Nanobody variants against a Bacillales glutaredoxin domain-containing protein

The surface that this nanobody covered was mostly helical, with a tryptophan set among aliphatic, polar and charged side chains. It belonged to our target, a glutaredoxin domain-containing protein from Bacillales. All structures and outcomes here were computed by structure prediction, not measured, and real binding may differ.

The target sequence was: MKLYTKTICPKCLWVKSELENAGLAADLVNIDHDEEAKQAIVNAGFLSVPVLEADGKMIGDVKEIVSHIELIAQ

The starting nanobody was: QVQLVESGGGLVQAGGSLRLSCAASGFVLNIIFMGWYRQAPGKQRELVAAIFSDGFTLYADFVEGRFTISRGNAKNTVYLQMNSLSVEDTAVYYCATLILLAPEITPRYWGQGTQVTVSS

Predicted starting complex, target first:
């Protein structure tokens, strides 16, 4: 899994904490330092972070991200 | 070191209301998240409501507009107003917080929980 973040992002830090609490690993990609990654989420229709990429799909709503994490952890 | 103390739980009839409080003390600078989770017997702990340092709030779908999260003036206290309670809301409710201590995020801190029991 990949988690798209920014340098100062409380929601991103919370999603990271939810992943850790669930025992799940994700590669963090900071879009402030990765123009290709920024363009990738923009092309997928996302205007903000966090964005979770899992199984070739992107999830950009923080509530949906956490619901997805909770589902995987079951 | 952060300590979280929940209060306001108890027994209430279905359709009733409760207000939960959570006070954070100790090293409470740079709180980025405060939220409520609940755990019913035999179930996993689940998010109920959260409030972030930027004022963004979110609610689990099962809340259905019945609960409201808010912060106290000092920003070290969070409240959960719970209205229109049903038996399915019976659980232990936990307060949690996430604090940024550069260069790392601290582990999530948890309260000891407060029991909410809704009778029919």
């Amino acid at each position: 899994m990949k988690l798209y973040t920014k340098t100062i992002c409380p929601k991103c830090l919370w999603v990271k904490s939810e992943l850790e609490n669930a025992g799940l690993a994700a590669d963090l990609v900071n879009i402030d330092h990765d123009e290709e990654a920024k363009q990738a989420i923009v092309n997928a229709g996302f205007l903000s972070v966090p964005v979770l990429e899992a199984d070739g799909k992107m999830i950009g709503d923080v509530k949906e991200i956490v619901s997805h994490i909770e589902l995987i952890a079951q | 070191q952060v300590q979280l103390v929940e209060s306001g739980g108890g027994l209430v009839q279905a359709g009733g209301s409760l207000r939960l409080s959570c006070a954070a003390s100790g090293f409470v600078l740079n709180i980025i998240f405060m939220g409520w989770y609940r755990q019913a017997p035999g179930k996993q702990r689940e998010l109920v409501a959260a409030i972030f340092s930027d004022g963004f709030t979110l609610y689990a779908d099962f809340v259905e507009g019945r609960f409201t999260i808010s912060r106290g003036n000092a920003k070290n206290t969070v409240y959960l107003q719970m209205n229109s309670l049903s038996v399915e809301d019976t659980a232990v409710y936990y307060c949690a917080t996430l604090i940024l201590l550069a260069p790392e995020i601290t582990p999530r801190y948890w309260g000891q929980g407060t029991q909410v029991t809704v009778s029919s």

Residues were numbered sequentially along each chain, without an antibody numbering scheme. Each round made one or more replacements in the template, meaning the best design so far, and was judged against it.

Round one made L29S in the binder's CDR1, where Leu29 had no lasting contact with the target. Predicted binding was improved, and this variant became the template. Ser29 made no steady contact either, although in CDR3, Thr106 took over from Ile105 against target Leu13. The benefit may have been indirect, through the way the loops settled.

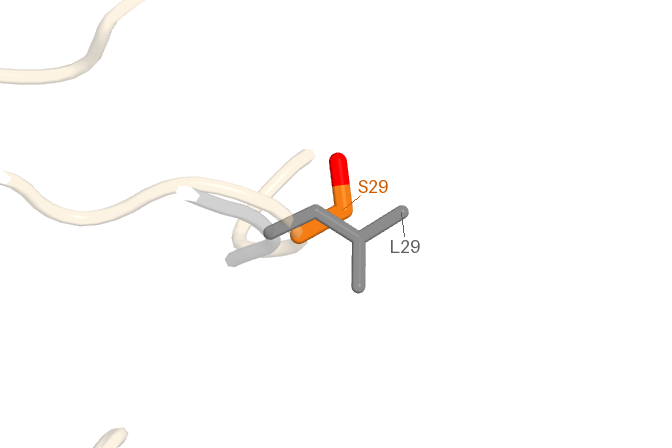
L29S is shown with the old side chain gray and the new one orange; target residues, blue in close-ups, are too distant to appear here. In every panel, a dashed line is a polar contact in that particular model; a bond that most other predictions lack is treated as absent in the text.

Round two combined F33I+P107R+R108H. Binder Phe33 had rested on target Trp14, and in CDR3, Pro107 had no stable partner, while Arg108 hydrogen-bonded to target Ser17 and formed a salt bridge with Glu18. Predicted binding was essentially unchanged, so the template stayed. Ile33 still met the tryptophan, now joined by binder Ala50, and Arg107 found no partner. His108 hydrogen-bonded to target Ser17 and Asn21 without the salt bridge. Gains and losses may have cancelled.

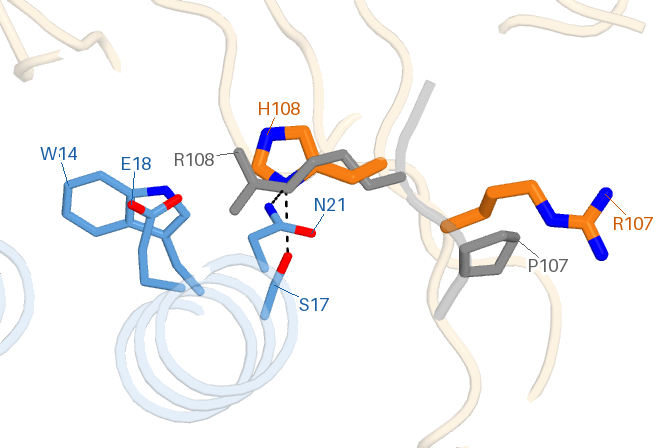
R108H and P107R are shown with target Trp14, Ser17, Glu18 and Asn21.

Round three tried F33I+L58I+R108H, again changing the binder's contacts with target Trp14, Ser17 and Glu18, and also CDR2 Leu58, which lay against target Trp14 and Lys63. The set was computed to be strongly unfavorable, and no reliable binding arrangement emerged. Isoleucine's branching near the backbone may have fitted poorly in this combination, but P107R was also absent this time, so the cause was not isolated.

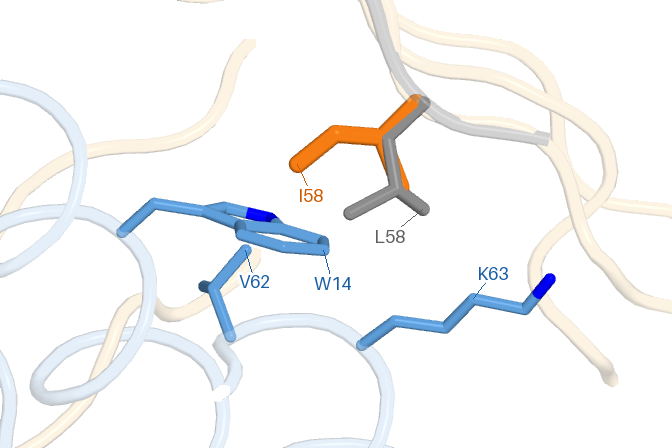
L58I is overlaid on the earlier design's pose, beside target Trp14, Val62 and Lys63.

Round four made L58V alone, shortening that same leucine beside target Trp14 and Lys63. Predicted binding stayed about level, and the template was kept. Val58 reached both residues, although binder Tyr59 lost a backbone hydrogen bond to Lys63. A smaller aliphatic group apparently sufficed, even one branched like isoleucine.

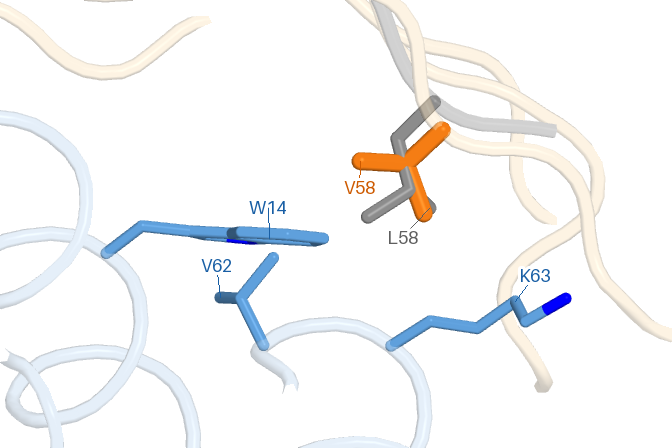
L58V is shown with target Trp14, Val62 and Lys63.

Round five introduced L98W in CDR3, where Leu98 nestled among target Leu13, Trp14 and Ser17. This was predicted to impair binding severely, and the nanobody could not be placed with confidence. The indole was probably too large for a space that leucine already filled against the helix.

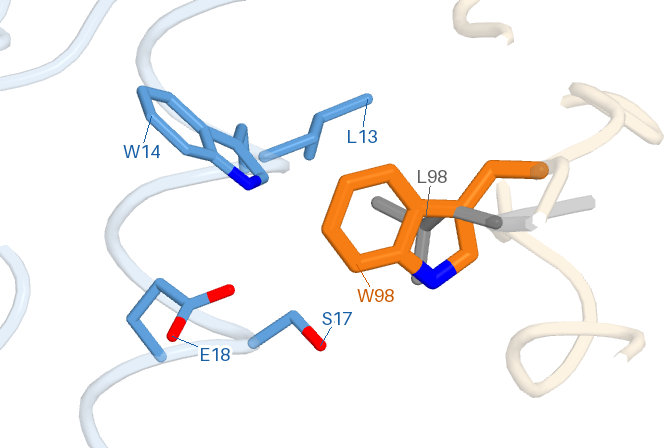
L98W is shown with target Leu13, Trp14, Ser17 and Glu18.

Round six combined F33M+L58V+I105V. Binder Phe33 and Leu58 both touched target Trp14, with Leu58 also on Lys63, while binder Ile105 no longer had a steady contact. Predicted binding was greatly improved, and all three replacements entered the template.

Met33 and Val58 kept their predecessors' partners, and Val105 had none. Binder Leu47, Ala50 and Arg108 gained packing against target Val66, Trp14 and Ser17, respectively, while the Tyr59 backbone bond was lost. Flexible methionine may have let the surfaces settle closer, but no single replacement could be credited, and L58V alone had been neutral.

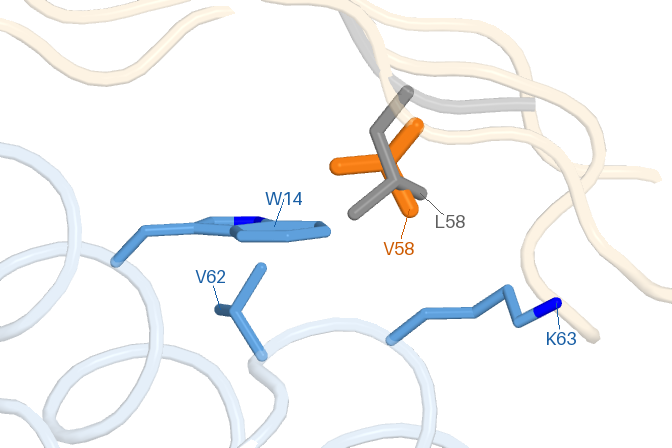
L58V, one of this round's replacements, appears beside target Trp14, Val62 and Lys63.

Round seven made E104Y in CDR3, where Glu104 formed a salt bridge with target Lys16. The replacement was computed to be favorable and was carried forward. Tyr104 had no persistent target contact, and binder Glu46 now sat near the like-charged target Glu70. These contacts did not explain the gain.

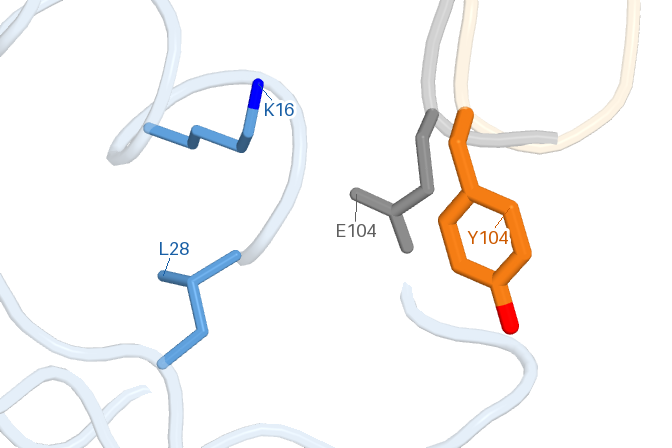
E104Y is shown with target Lys16 and Leu28.

Round eight tried F56V+Y59F+R108Y. In CDR2, Phe56 lay against target Lys11 and Val62, and Tyr59 grazed Lys63; binder Arg108 held target Ser17 and Glu18. Predicted binding was sharply reduced, with no dependable model of the complex. Shrinking a hydrophobic contact while removing a positive charge could have been responsible, though the effects were not separable.

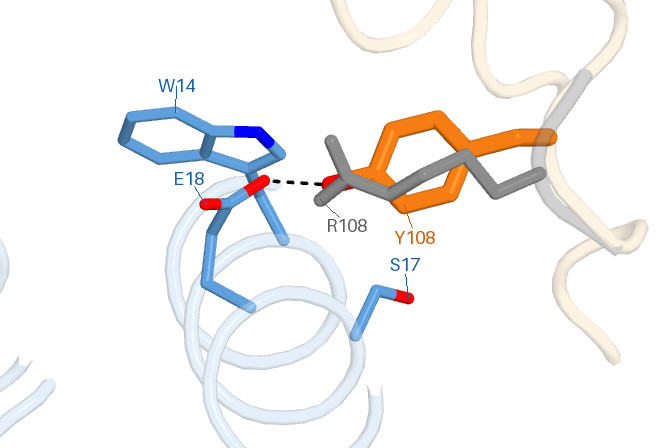
R108Y is shown with target Trp14, Ser17 and Glu18.

Round nine changed only that arginine, the partner of target Ser17 and Glu18, with R108M. This was predicted to impair binding. Met108 merely brushed target Trp14, Ser17, Glu18 and Asn21. Methionine offered a long chain without arginine's charge or hydrogen-bond donors, which suggested that the polar tip mattered.

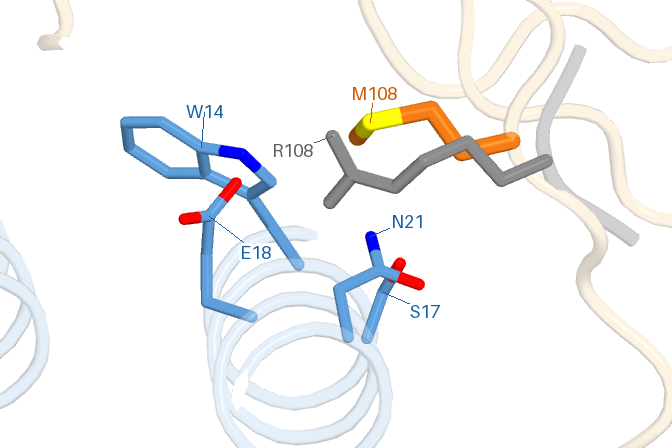
R108M is shown with target Trp14, Ser17, Glu18 and Asn21.

In round ten, F56N replaced the binder ring that spanned target Lys11 and Val62. The change was computed to be highly unfavorable. Asn56 retained only the lysine contact, and new packing between binder Asp61 and target Lys63 did not compensate. A short amide was probably a poor match for valine and the hydrocarbon stem of lysine.

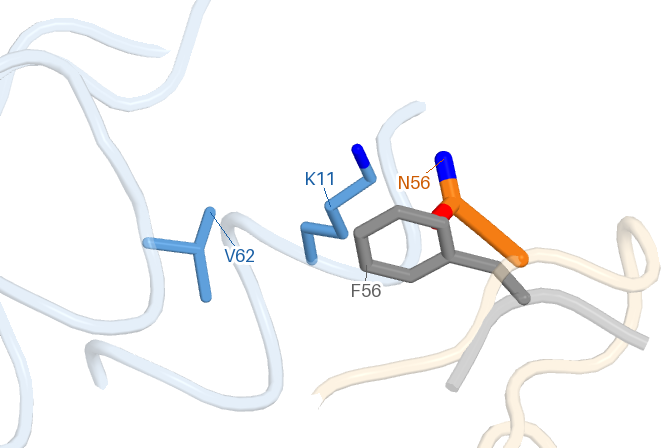
F56N is shown with target Lys11 and Val62.

Round eleven combined A50G+F56W+R108T. Binder Ala50 had touched target Trp14, Phe56 had covered Lys11 and Val62, and Arg108 had engaged Ser17 and Glu18. Predicted binding was much reduced. Gly50 lost its contact, Trp56 kept both of its own, and Thr108 preserved the serine hydrogen bond without the salt bridge. Binder Leu47 also left target Val66. The missing methyl group and charge were plausible causes, although the larger ring could have contributed.

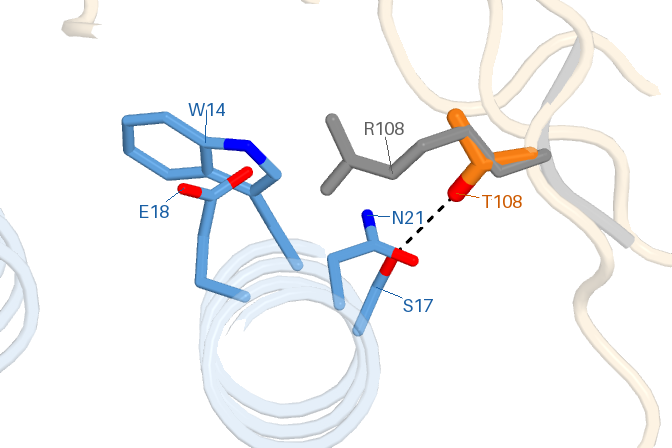
R108T is shown with target Trp14, Ser17, Glu18 and Asn21.

Round twelve made M33L+F52M+L98A, at three binder positions surrounding target Trp14. Phe52 in CDR2 also met target Pro10 and Lys11, and Leu98 met Leu13 and Ser17. Together these were predicted to impair binding greatly. Leu33 stayed on the tryptophan, but Met52 lost it, and Ala98 only skimmed Ser17. Thinner packing around Trp14 likely outweighed new contacts made by binder Leu100 and Tyr104.

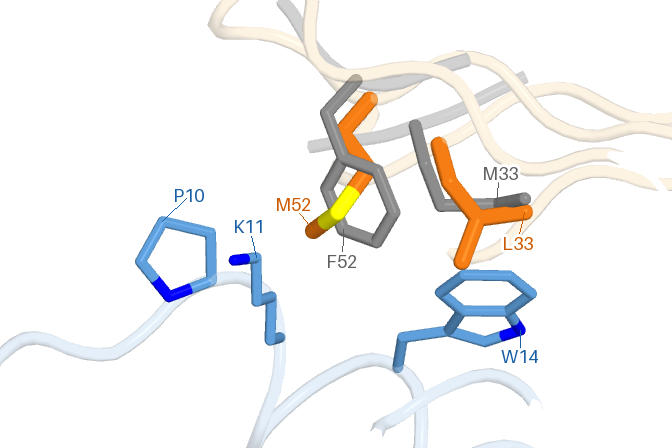
F52M and M33L are shown with target Pro10, Lys11 and Trp14.

Round thirteen tested F56L, returning to the phenylalanine on target Lys11 and Val62. A large reduction in predicted binding followed. Like asparagine, Leu56 kept the lysine and lost the valine. Hydrophobic character alone therefore seemed insufficient without the reach of the ring.

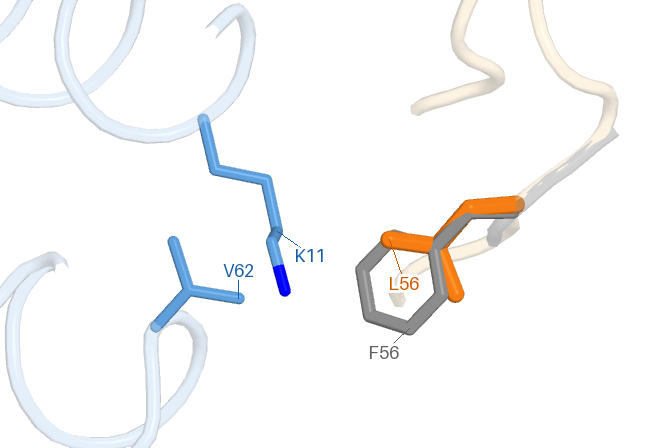
F56L is shown with target Lys11 and Val62.

Round fourteen used F52W to enlarge the binder ring lying against target Pro10, Lys11 and Trp14. It was computed to be very unfavorable. Trp52 lost the proline, while binder Phe56 parted from target Val62 and binder Val58 from Trp14. The extra bulk appeared to disturb the fit of the neighboring CDR2 side chains.

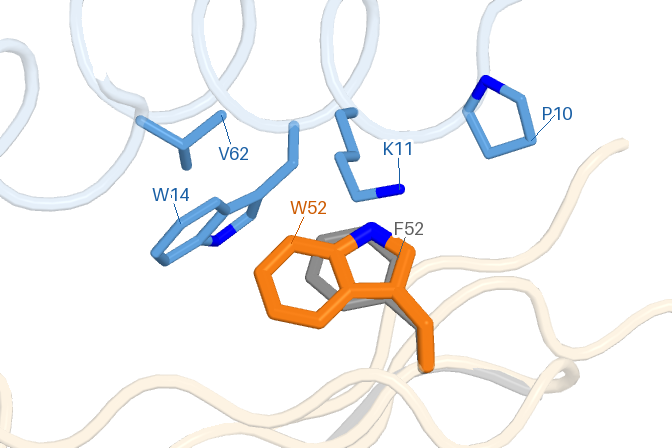
F52W is shown with target Pro10, Lys11, Trp14 and Val62.

Round fifteen made R108H by itself, at the arginine bonded to target Ser17 and Glu18. Predicted binding was strongly reduced. His108 hydrogen-bonded to target Ser17 and Asn21, but this shorter, mostly neutral side chain formed no salt bridge. That loss probably mattered, although round two had tolerated it with other replacements on an earlier template, so its cost seemed to depend on context.

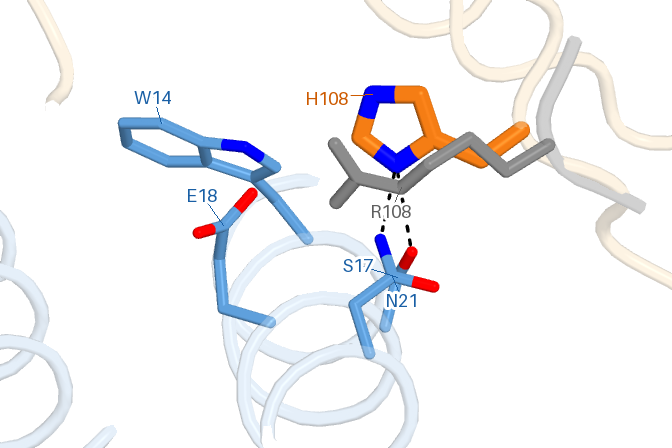
R108H is shown with target Trp14, Ser17, Glu18 and Asn21.

In round sixteen, V58A trimmed the binder valine touching target Trp14 and Lys63. The replacement was computed to be unfavorable. Ala58 still met the tryptophan but no longer the lysine. Where leucine and valine had both served, a lone methyl group was apparently too short.

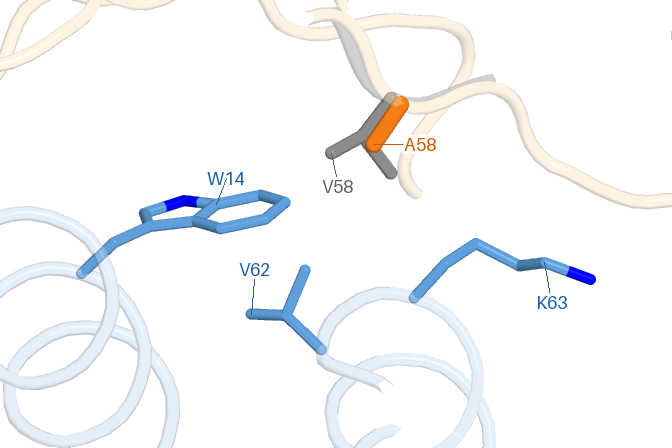
V58A is shown with target Trp14, Val62 and Lys63.

Round seventeen made M33I, at the CDR1 methionine resting on target Trp14. This was predicted to impair binding substantially. Ile33 kept that contact, but binder Leu47 came away from target Val66. A stiffer, branched side chain may have shifted how this template sat, even though isoleucine had been tolerated in place of phenylalanine within round two's combination.

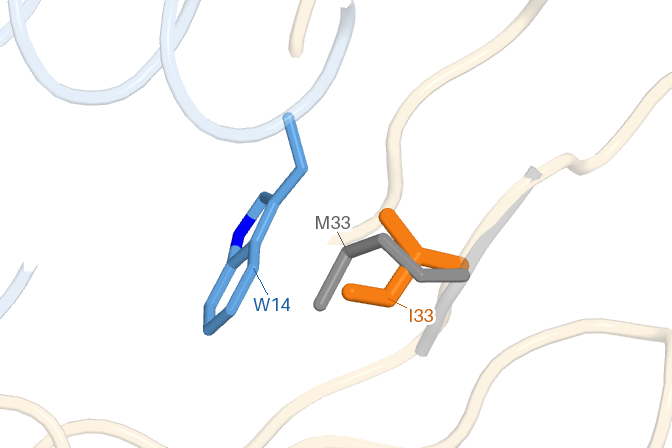
M33I is shown with target Trp14.

Round eighteen combined I32V+F56L+Y59L. Binder Ile32 in CDR1 touched target Pro10 and Leu13, Phe56 spanned Lys11 and Val62, and Tyr59 lightly met Lys63. Predicted binding was heavily reduced. Val32 and Leu59 preserved the earlier contacts, while Leu56 again lost Val62. Since F56L alone had been very costly, it could have accounted for this result.

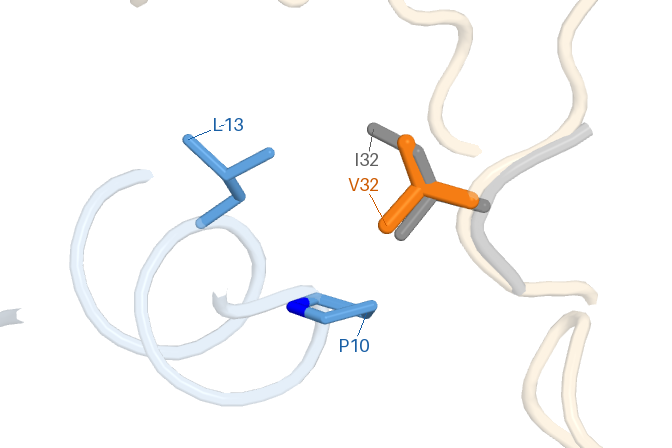
I32V is shown with target Pro10 and Leu13.

The best design overall was the template from round seven, carrying L29S+F33M+L58V+E104Y+I105V, with predicted binding greatly improved over the start.

Its sequence was: QVQLVESGGGLVQAGGSLRLSCAASGFVSNIIMMGWYRQAPGKQRELVAAIFSDGFTVYADFVEGRFTISRGNAKNTVYLQMNSLSVEDTAVYYCATLILLAPYVTPRYWGQGTQVTVSS

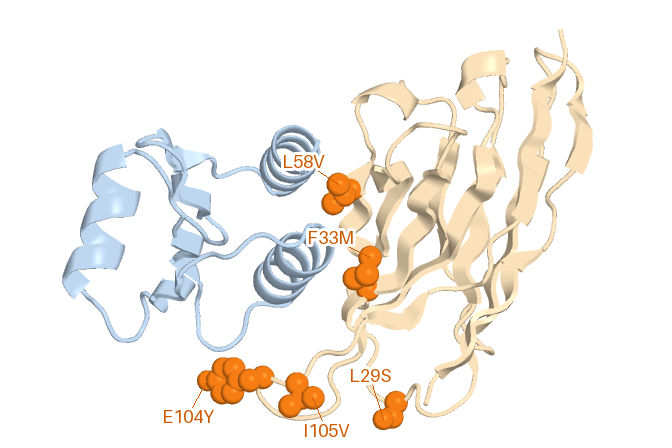
The whole final complex is shown with the target pale blue, the binder pale orange and side chains that differ from the start as orange spheres.

So what did this target want from a binder? The predictions favored a closely fitted hydrophobic enclosure for target Trp14, built from binder Met33, Leu47, Ala50, Phe52, Val58 and Leu98. They favored flexible methionine at 33, phenylalanine at 52, valine or leucine at 58, and leucine at 98. Beside this cluster, they favored a phenylalanine at 56 that reached both target Lys11 and Val62.

Among the polar contacts, the predictions favored arginine at 108, pairing with target Ser17 and Glu18. The binder's framework also contributed, with Tyr37 hydrogen-bonded to target Trp14 and Glu18 and Asp61 paired with target Lys63, though neither position was varied. The modelled changes to avoid were tryptophan at 52 or 98, smaller side chains at 56, alanine at 58 and, in the best design, isoleucine at 33 or loss of the positive charge at 108.